# Designing a nanobody against the transcription modulator YdgT

The nanobody in this study covers a largely helical surface of YdgT, a transcription modulator from Pantoea. Hydrophobic and aromatic side chains lie among charged ones there, and the site extends to the target's C-terminus. All structures and binding outcomes here are computed predictions, not measurements.

Target sequence: MTAHDYLLKFRKVNNSDSLEKLFDHLNYSLTNDIEIINMYRAADHRRAELVSGGRLYDLGCVPKTVWRYVV

Starting nanobody: EVQLVESGGGLVQPGGSLTLSCAASGSISGFSAIAWYRQAPGKKRELVAGIIYRVIKEYMDSVKGRFTISRDNAKNSVYLQMNSLRAEDTAVYYCAASSYGLVGDPDDLKYWGQGTLVTVSS

The predicted pose of the binder on its target:
């Protein structure tokens, strides 16, 4: 799966608790390095969207100032 | 809030080895970026090694082949194995982390430890 494919999975949930449960599941189950990289990139992106009030950004287009709000 | 605490620094002879440890107060599994920085007196803080997205390892050129970064999520710890130490490796070493996958600009790293001093001297 691509990072975009993982982002679409993460976009099916709308709060941080649900996101982190899905992330933890994938993080424990994935063993392929490329899949892990793509999943982490998507999770970073979705965390940024959620702290921006749910605003959707294209992958790689999150403004740098948003990242200060990701915990 | 996650806190990072470095340990393992000390005095060592050239050619010697040290292992630095960074203990986290909480889970590190969600940190997309974890890095070791160092700062020598009168110099800017510089990236030594980083782990991005759990799997990508980056090293500054002068430490490649001598230093190894690793993480152990079960122990909430990050390590820097330093071999073949040289006088120019003398610095305060900092563990740093972020919830997003950037290591090269220290302003992007949200969490920092207090530092541990490494002195390489005859």
């Amino acid at each position: 799966m691509t990072a975009h494919d993982y982002l679409l999975k993460f976009r099916k949930v709308n709060n941080s608790d649900s996101l982190e449960k899905l992330f933890d599941h994938l993080n424990y189950s994935l063993t392929n390095d490329i899949e892990i990289i793509n999943m982490y990139r998507a999770a970073d992106h979705r965390r940024a969207e959620l702290v921006s009030g749910g605003r959707l950004y294209d992958l790689g287009c999150v403004p740098k100032t948003v990242w200060r709000y990701v915990v | 809030e996650v806190q990072l605490v470095e340990s393992g620094g000390g005095l060592v002879q050239p050619g010697g080895s040290l292992t630095l440890s960074c203990a986290a107060s909480g889970s590190i599994s969600g940190f997309s970026a974890i890095a070791w920085y160092r700062q020598a007196p009168g110099k800017k803080r510089e990236l030594v090694a980083g782990i991005i997205y759990r799997v990508i390892k980056e090293y500054m050129d002068s430490v490649k082949g001598r230093f190894t970064i690793s993480r152990d999520n079960a122990k909430n710890s990050v390590y820097l194995q330093m071999n073949s130490l040289r006088a120019e490796d003398t610095a305060v070493y900092y563990c740093a982390a972020s919830s997003y996958g950037l290591v090269g600009d220290p302003d992007d790293l949200k969490y920092w430890g207090q530092g541990t001093l490494v002195t390489v001297s005859s």

Numbering is sequential along each chain and follows no antibody scheme. Substitutions are always in the binder, whose three binding loops are CDR1, CDR2 and CDR3. Each trial modifies the running best, initially the starting nanobody, and is compared with it. Substitutions carry forward only when they yield a new running best.

Trial 1. Problem: G30 in CDR1 grazes target F23 and R47, while Y100 in CDR3 rests against target D44 and W67. What does G30L/Y100K do? Solution: Predicted binding is weaker. The leucine packs against target F23, but the lysine keeps only the W67 contact. Losing the aromatic ring may cost more than the leucine adds.

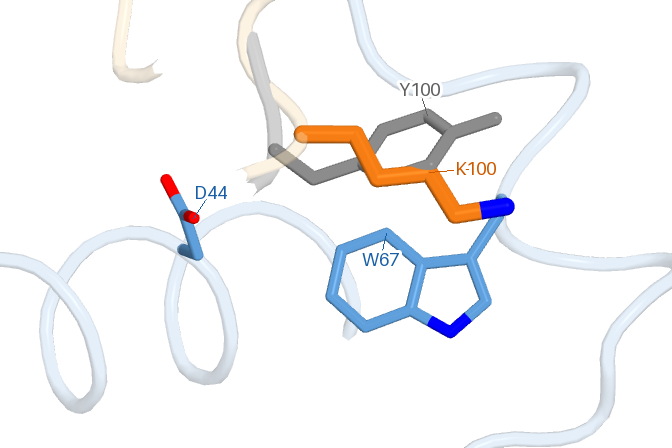
Y100K beside target D44 and W67, with the old side chain gray, the new one orange and target residues blue. Only one of the repeated predictions is pictured each time, with dashes for its possible hydrogen bonds; the description keeps to bonds found in a majority of the models.

Trial 2. Problem: R54 in CDR2 hydrogen-bonds to the target's N27 side chain and N27 and L30 backbone, and lies against target I36 and Y40. S99 in CDR3 hydrogen-bonds to the backbone of target V71. How does R54W/S99M fare? Solution: Computed binding goes down sharply, and the binder cannot be placed reliably. Tryptophan probably cannot reproduce arginine's spread of hydrogen bonds, though the lost serine hydroxyl may also matter.

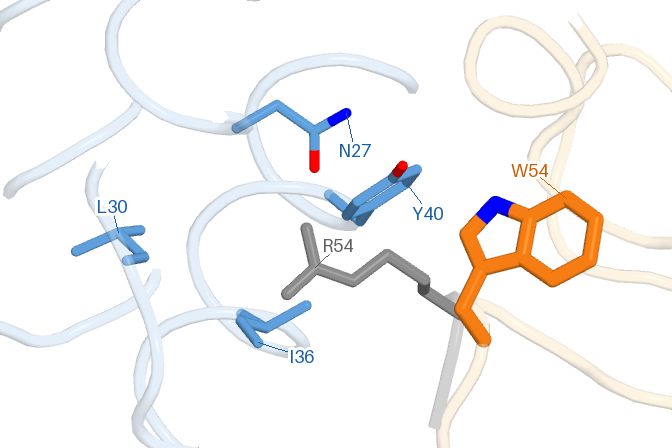
R54W with target N27, L30, I36 and Y40.

Trial 3. Problem: Y53 in CDR2 packs against target I37, Y40 and R41, whereas D105 in CDR3 has no lasting contact. What if both change along with the hydrogen-bonding R54 and S99, in Y53V/R54Y/S99F/D105E? Solution: The variant is a far poorer predicted binder, with no dependable pose. Shrinking one CDR2 contact residue while replacing its neighbor plausibly undermines the loop's fit.

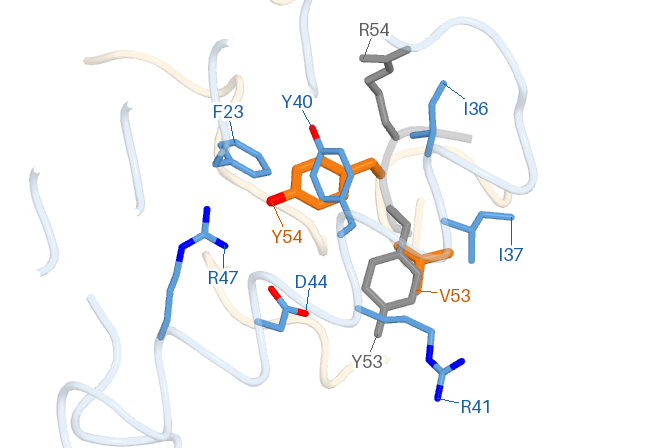
Y53V/R54Y overlaid on the earlier design's pose, near target I36, I37, Y40 and R41.

Trial 4. Problem: S32 in CDR1 hydrogen-bonds to target D44, and R54 to target N27 and L30. What follows from S32E/R54M? Solution: The pair is predicted to destabilize the complex greatly, leaving its geometry uncertain. Methionine's side chain cannot donate hydrogen bonds, and glutamate may be repelled by target D44.

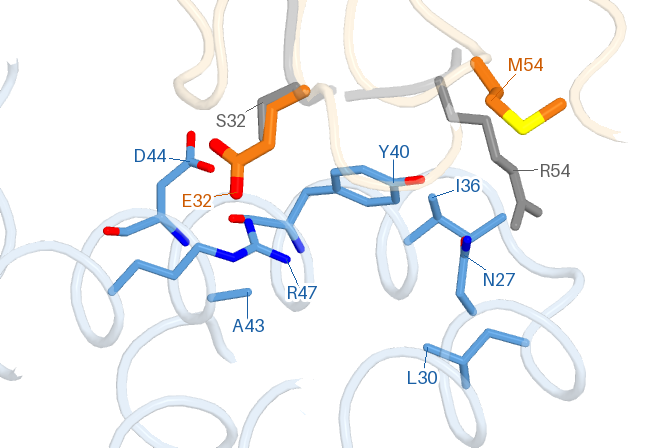
S32E/R54M overlaid on the earlier design's pose, near target N27, L30, Y40 and D44.

Trial 5. Problem: V55 in CDR2 sits against target D33, I36 and I37. G30 lies near target F23, S32 bonds to target D44, and Y53 covers target I37, Y40 and R41. What is the effect of G30A/S32I/Y53I/V55I? Solution: It is predicted to be strongly deleterious. No reliable pose emerges even with R54 intact, suggesting that aliphatic bulk is no replacement for the original shapes and hydrogen bonding.

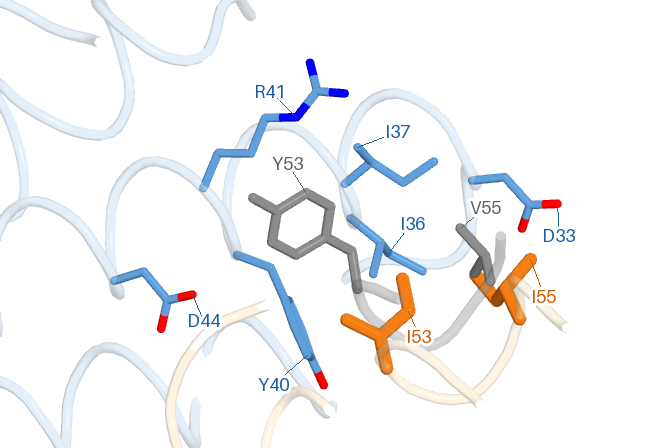
Y53I/V55I with target D33, I36, I37, Y40 and R41.

Trial 6. Problem: S29 in CDR1 makes a backbone hydrogen bond to target Y40. G30 skims target F23, and the Y53 and Y100 rings meet the target around Y40 and W67, respectively. How does S29Y/G30N/Y53F/Y100F compare? Solution: It is predicted to be neutral, so the running best stands. Y29 adds a backbone bond to target N27 and packs against target N27 and Y28, while N30 makes only glancing contact. F53 preserves the old packing, and F100 touches target W67 and V70. The rings at 53 and 100 seem to matter more than their hydroxyls, although gains could be masking losses.

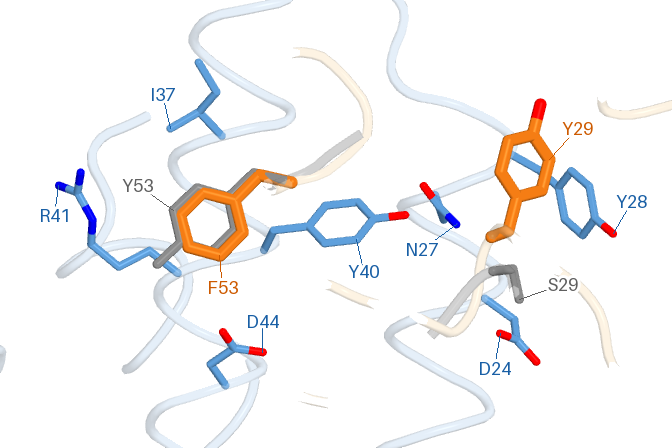
S29Y/Y53F with target N27, Y28, I37, Y40 and R41.

Trial 7. Problem: R54 bonds to target N27 and L30, and Y100 leans on target D44 and W67. What does R54H/Y100K do? Solution: Predicted binding is much weaker, and no clear pose is found. Y100K still allowed a pose in trial 1, which points toward R54H. Histidine is shorter than arginine and mostly uncharged, so it probably cannot make the same bonds.

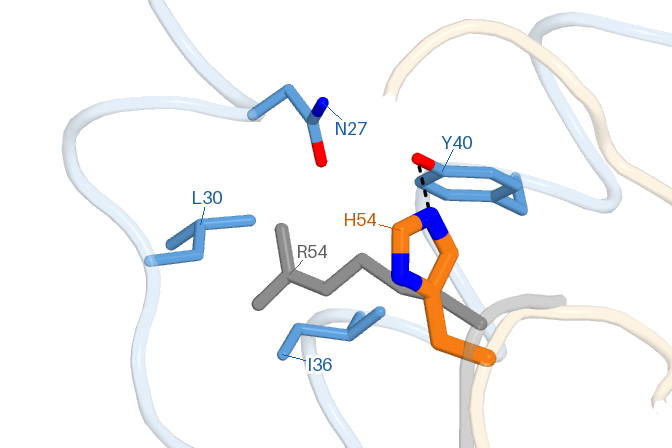
R54H with target N27, L30, I36 and Y40.

Trial 8. Problem: S32 bonds to target D44, and Y53 lies across target I37, Y40 and R41. What happens with S32G/Y53W? Solution: Computed binding is about unchanged, and the pair is not kept. G32 loses the bond to target D44, but W53 makes its own while preserving the packing. S29 gains a backbone bond to target N27, and Y100 reaches target V70. These additions may offset the missing serine.

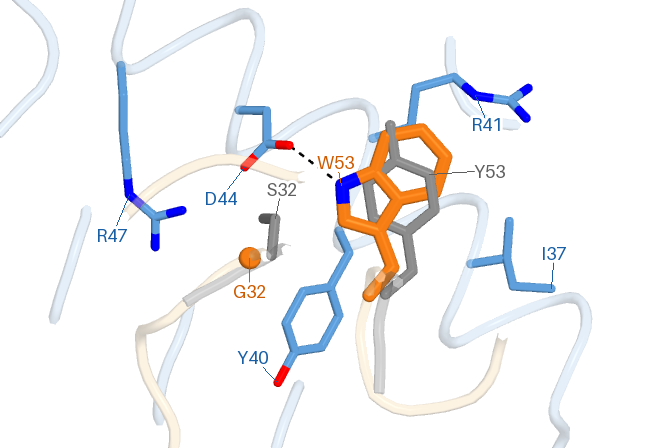
S32G/Y53W with target I37, Y40, R41 and D44.

Trial 9. Problem: S29, Y53 and R54 all contact target Y40, and G30 brushes target F23 and R47. How does S29M/G30R/Y53I/R54H fare? Solution: It is a much poorer predicted binder, and its placement is unresolved. Removing both the ring and the arginine from CDR2 is a likely cause, and R30 might also be repelled by target R47.

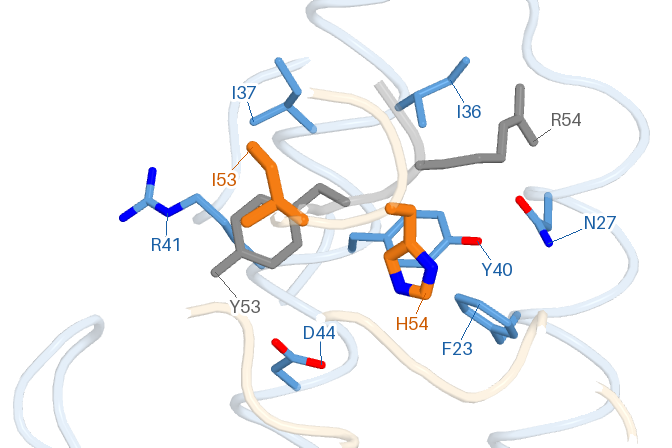
Y53I/R54H overlaid on the earlier design's pose, near target N27, I36, I37, Y40 and R41.

Trial 10. Problem: In CDR3, S99 and K110 hydrogen-bond to the target backbone at V71 and R68, respectively. What is the effect of S99R/K110R? Solution: Predicted binding is stronger, and this becomes the running best. Both arginines keep those bonds and also pack against the same partners. R99 adds a backbone bond to target R47, despite the nearness of their positive charges. Fuller contact with the target's C-terminal stretch probably outweighs that repulsion, though neither substitution is tested alone.

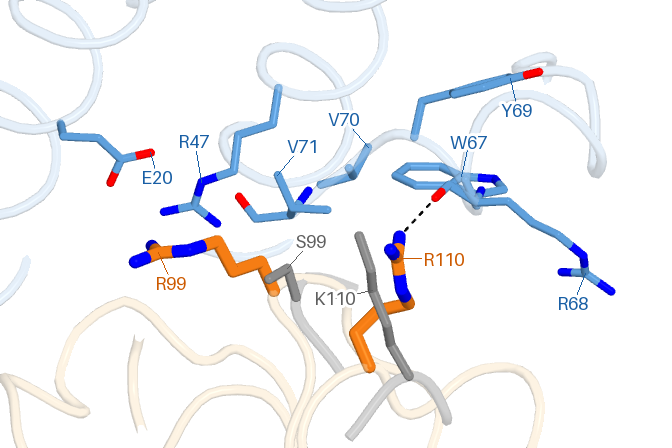
S99R/K110R with target R47, W67, R68, V70 and V71.

Trial 11. Problem: G30 lightly touches target F23 and R47, and R54 bonds to target N27 and L30. What does G30D/R54Y do to the new running best? Solution: Computed binding goes down steeply, with no trustworthy pose. Tyrosine could offer packing, but its hydroxyl is probably a poor stand-in for arginine's several hydrogen-bond donors. The aspartate's share is unknown.

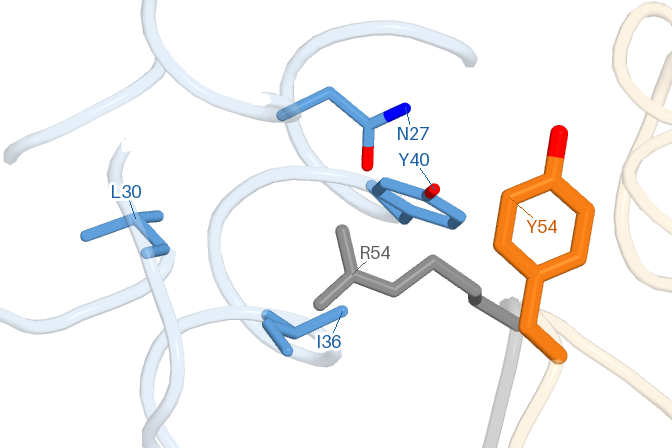
R54Y with target N27, L30, I36 and Y40.

Trial 12. Problem: In the running best, S32 and Y53 both bond to target D44, Y53 and V55 pack against target I37, and Y100 meets target D44, W67 and V70. What follows from S32N/Y53D/V55L/Y100S? Solution: The set is predicted to be highly deleterious, and the binder has no settled position. Two aromatic surfaces disappear and D53 would bring negative charge near target D44, either of which could explain the result.

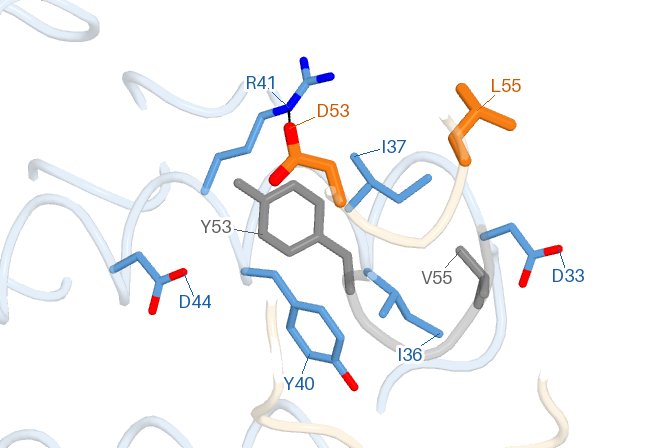
Y53D/V55L with target D33, I36, I37, Y40 and D44.

Trial 13. Problem: S32 bonds to target D44, while R54 runs along target I36 and Y40 to reach N27 and L30. How does S32Y/R54Y compare? Solution: Predicted binding is far weaker, and contacts cannot be assigned with confidence. The missing arginine is again a likely cause, and tyrosine may be too large for the serine's space.

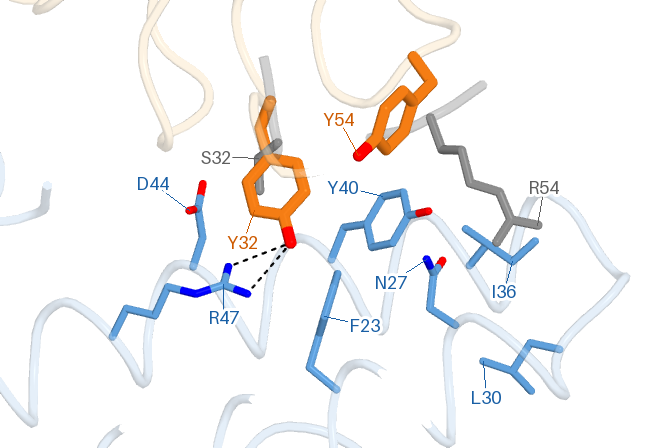
S32Y/R54Y with target N27, L30, I36, Y40 and D44.

Trial 14. Problem: R54 and V55 both lie against target I36. In CDR3, R110 engages target R68, and Y111 just reaches target V71. What does R54S/V55Y/R110A/Y111L do? Solution: It is predicted to destabilize the complex severely, and no convincing pose remains. Shortening both arginines probably removes hydrogen bonds from separate parts of the site, while Y55 may crowd the target helix.

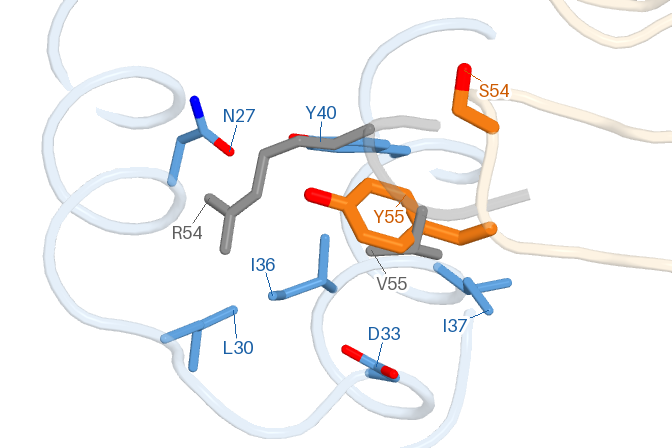
R54S/V55Y with target N27, L30, D33, I36, I37 and Y40.

Trial 15. Problem: G30 grazes target F23, R99 bonds to target R47 and V71, and Y100 packs against target D44, W67 and V70. Next to it, G101 makes a backbone bond to target D44. What happens with G30W/R99G/Y100V/G101E? Solution: Computed binding goes down greatly. W30 packs against target E20 and F23, and E101 against target W67, but G99 and V100 hardly reach the target. Binder positions 53 and 101 lose their bonds to target D44, and S29 loses its bond to target Y40. A salt bridge from D108 to target K64 and packing of Y111 against target V71 apparently cannot make up for these losses.

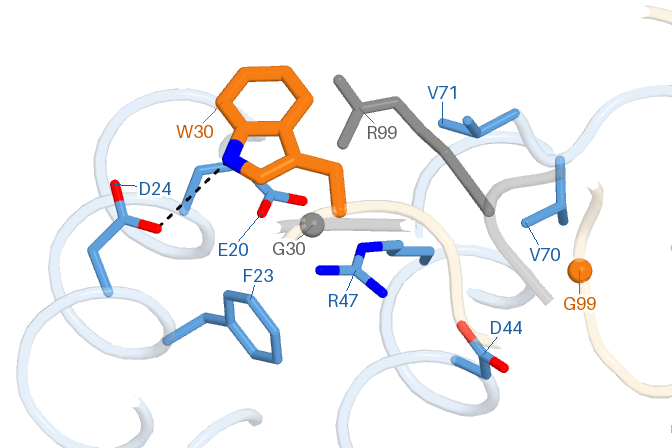
G30W/R99G with target E20, F23, D44, R47 and V71.

Trial 16. Problem: Neither K57 in CDR2 nor V103 in CDR3 touches the target consistently. What is the effect of K57T/V103I? Solution: It is predicted to be neutral and is not carried forward. The new side chains also stay clear of the target, which probably explains why little changes.

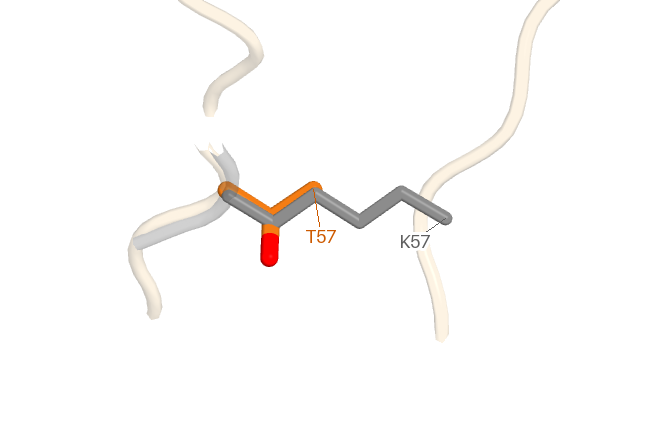
K57T, with no target residue close enough to draw.

Trial 17. Problem: G30 skims target F23 and R47, while I34 in CDR1 and V103 and D107 in CDR3 lack steady contacts. How does G30S/I34L/V103I/D107E fare? Solution: It is a better predicted binder and becomes the running best. S30 packs against target F23, the other three remain out of contact, and Y53 loses its bond to target D44. The new packing may help, but leucine and tryptophan also reached F23 in poorer variants, so that contact alone does not settle the cause.

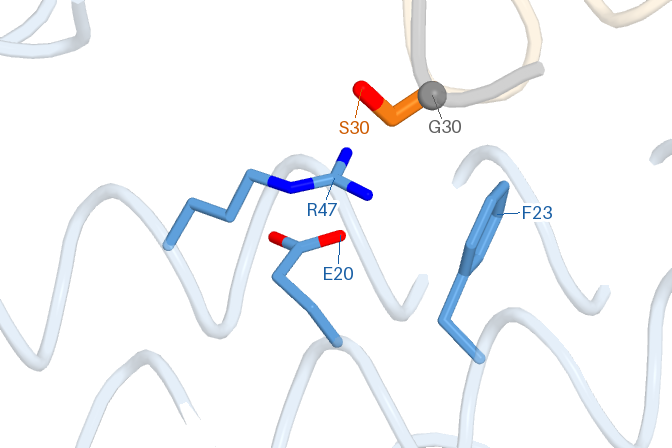
G30S with target E20, F23 and R47.

Trial 18. Problem: L102 and G104 in CDR3 make no lasting contact with the target. What does L102K/G104S do? Solution: The pair is predicted to be beneficial and joins the running best. Neither new residue contacts the target steadily, yet hydrogen bonds appear from S29 to target D24, from Y53 to target D44 and from R110 to the backbone of target W67. A shift in loop shape is possible, but direct contacts do not explain the gain.

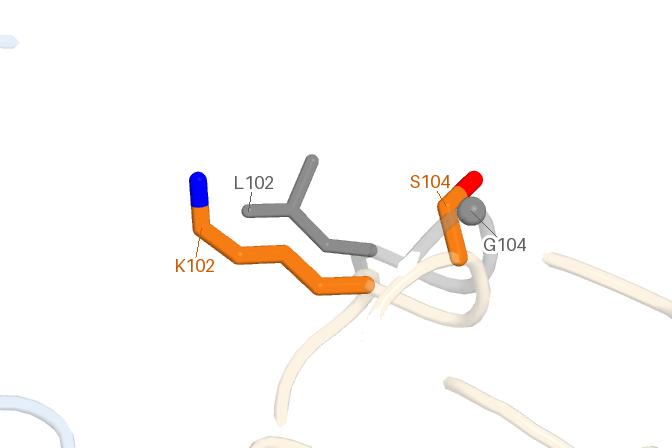
L102K/G104S, with no target residue close enough to draw.

The best design overall carries G30S/I34L/S99R/L102K/V103I/G104S/D107E/K110R, from trials 10, 17 and 18. Its predicted binding is far stronger than that of the starting nanobody, and its interface is modelled with confidence.

Final nanobody: EVQLVESGGGLVQPGGSLTLSCAASGSISSFSALAWYRQAPGKKRELVAGIIYRVIKEYMDSVKGRFTISRDNAKNSVYLQMNSLRAEDTAVYYCAASRYGKISDPEDLRYWGQGTLVTVSS

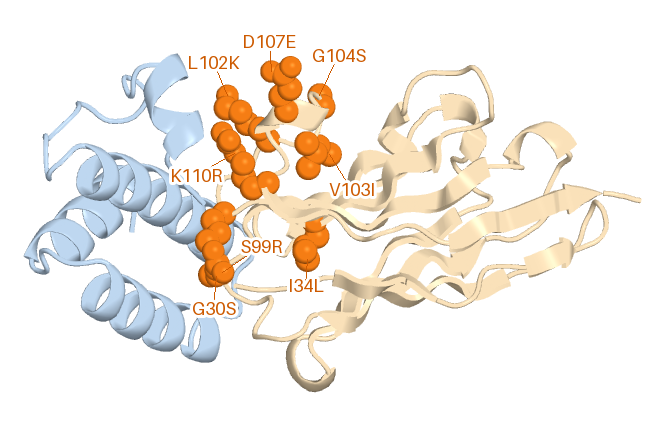
The whole final complex, with the target pale blue, the binder pale orange and side chains that differ from the start as orange spheres.

Against this target, the predictions favor keeping the CDR2 contacts intact. Arginine at binder position 54 bonds to target N27 and L30 while packing against target I36 and Y40. Position 53 suits an aromatic ring over target I37, Y40 and R41, with phenylalanine and tryptophan tolerated in place of tyrosine. Binder V55 and I56 complete the hydrophobic cover around target I37.

In CDR3, the predictions favor arginines at 99 and 110 to engage the target's C-terminal backbone, a ring at 100 against target W67 and V70, and glycine at 101 for a backbone bond to target D44. Small polar residues suit CDR1, where serines at 29, 30 and 32 meet target D24, F23 and D44, respectively. Loop positions outside the interface are also worth varying.

The predictions argue against replacing R54 or V55, removing the ring at 53 or 100, and placing bulky or acidic side chains at 32. Every variant with such a substitution is a poorer predicted binder, although each carries other substitutions too, so the individual costs remain inferred.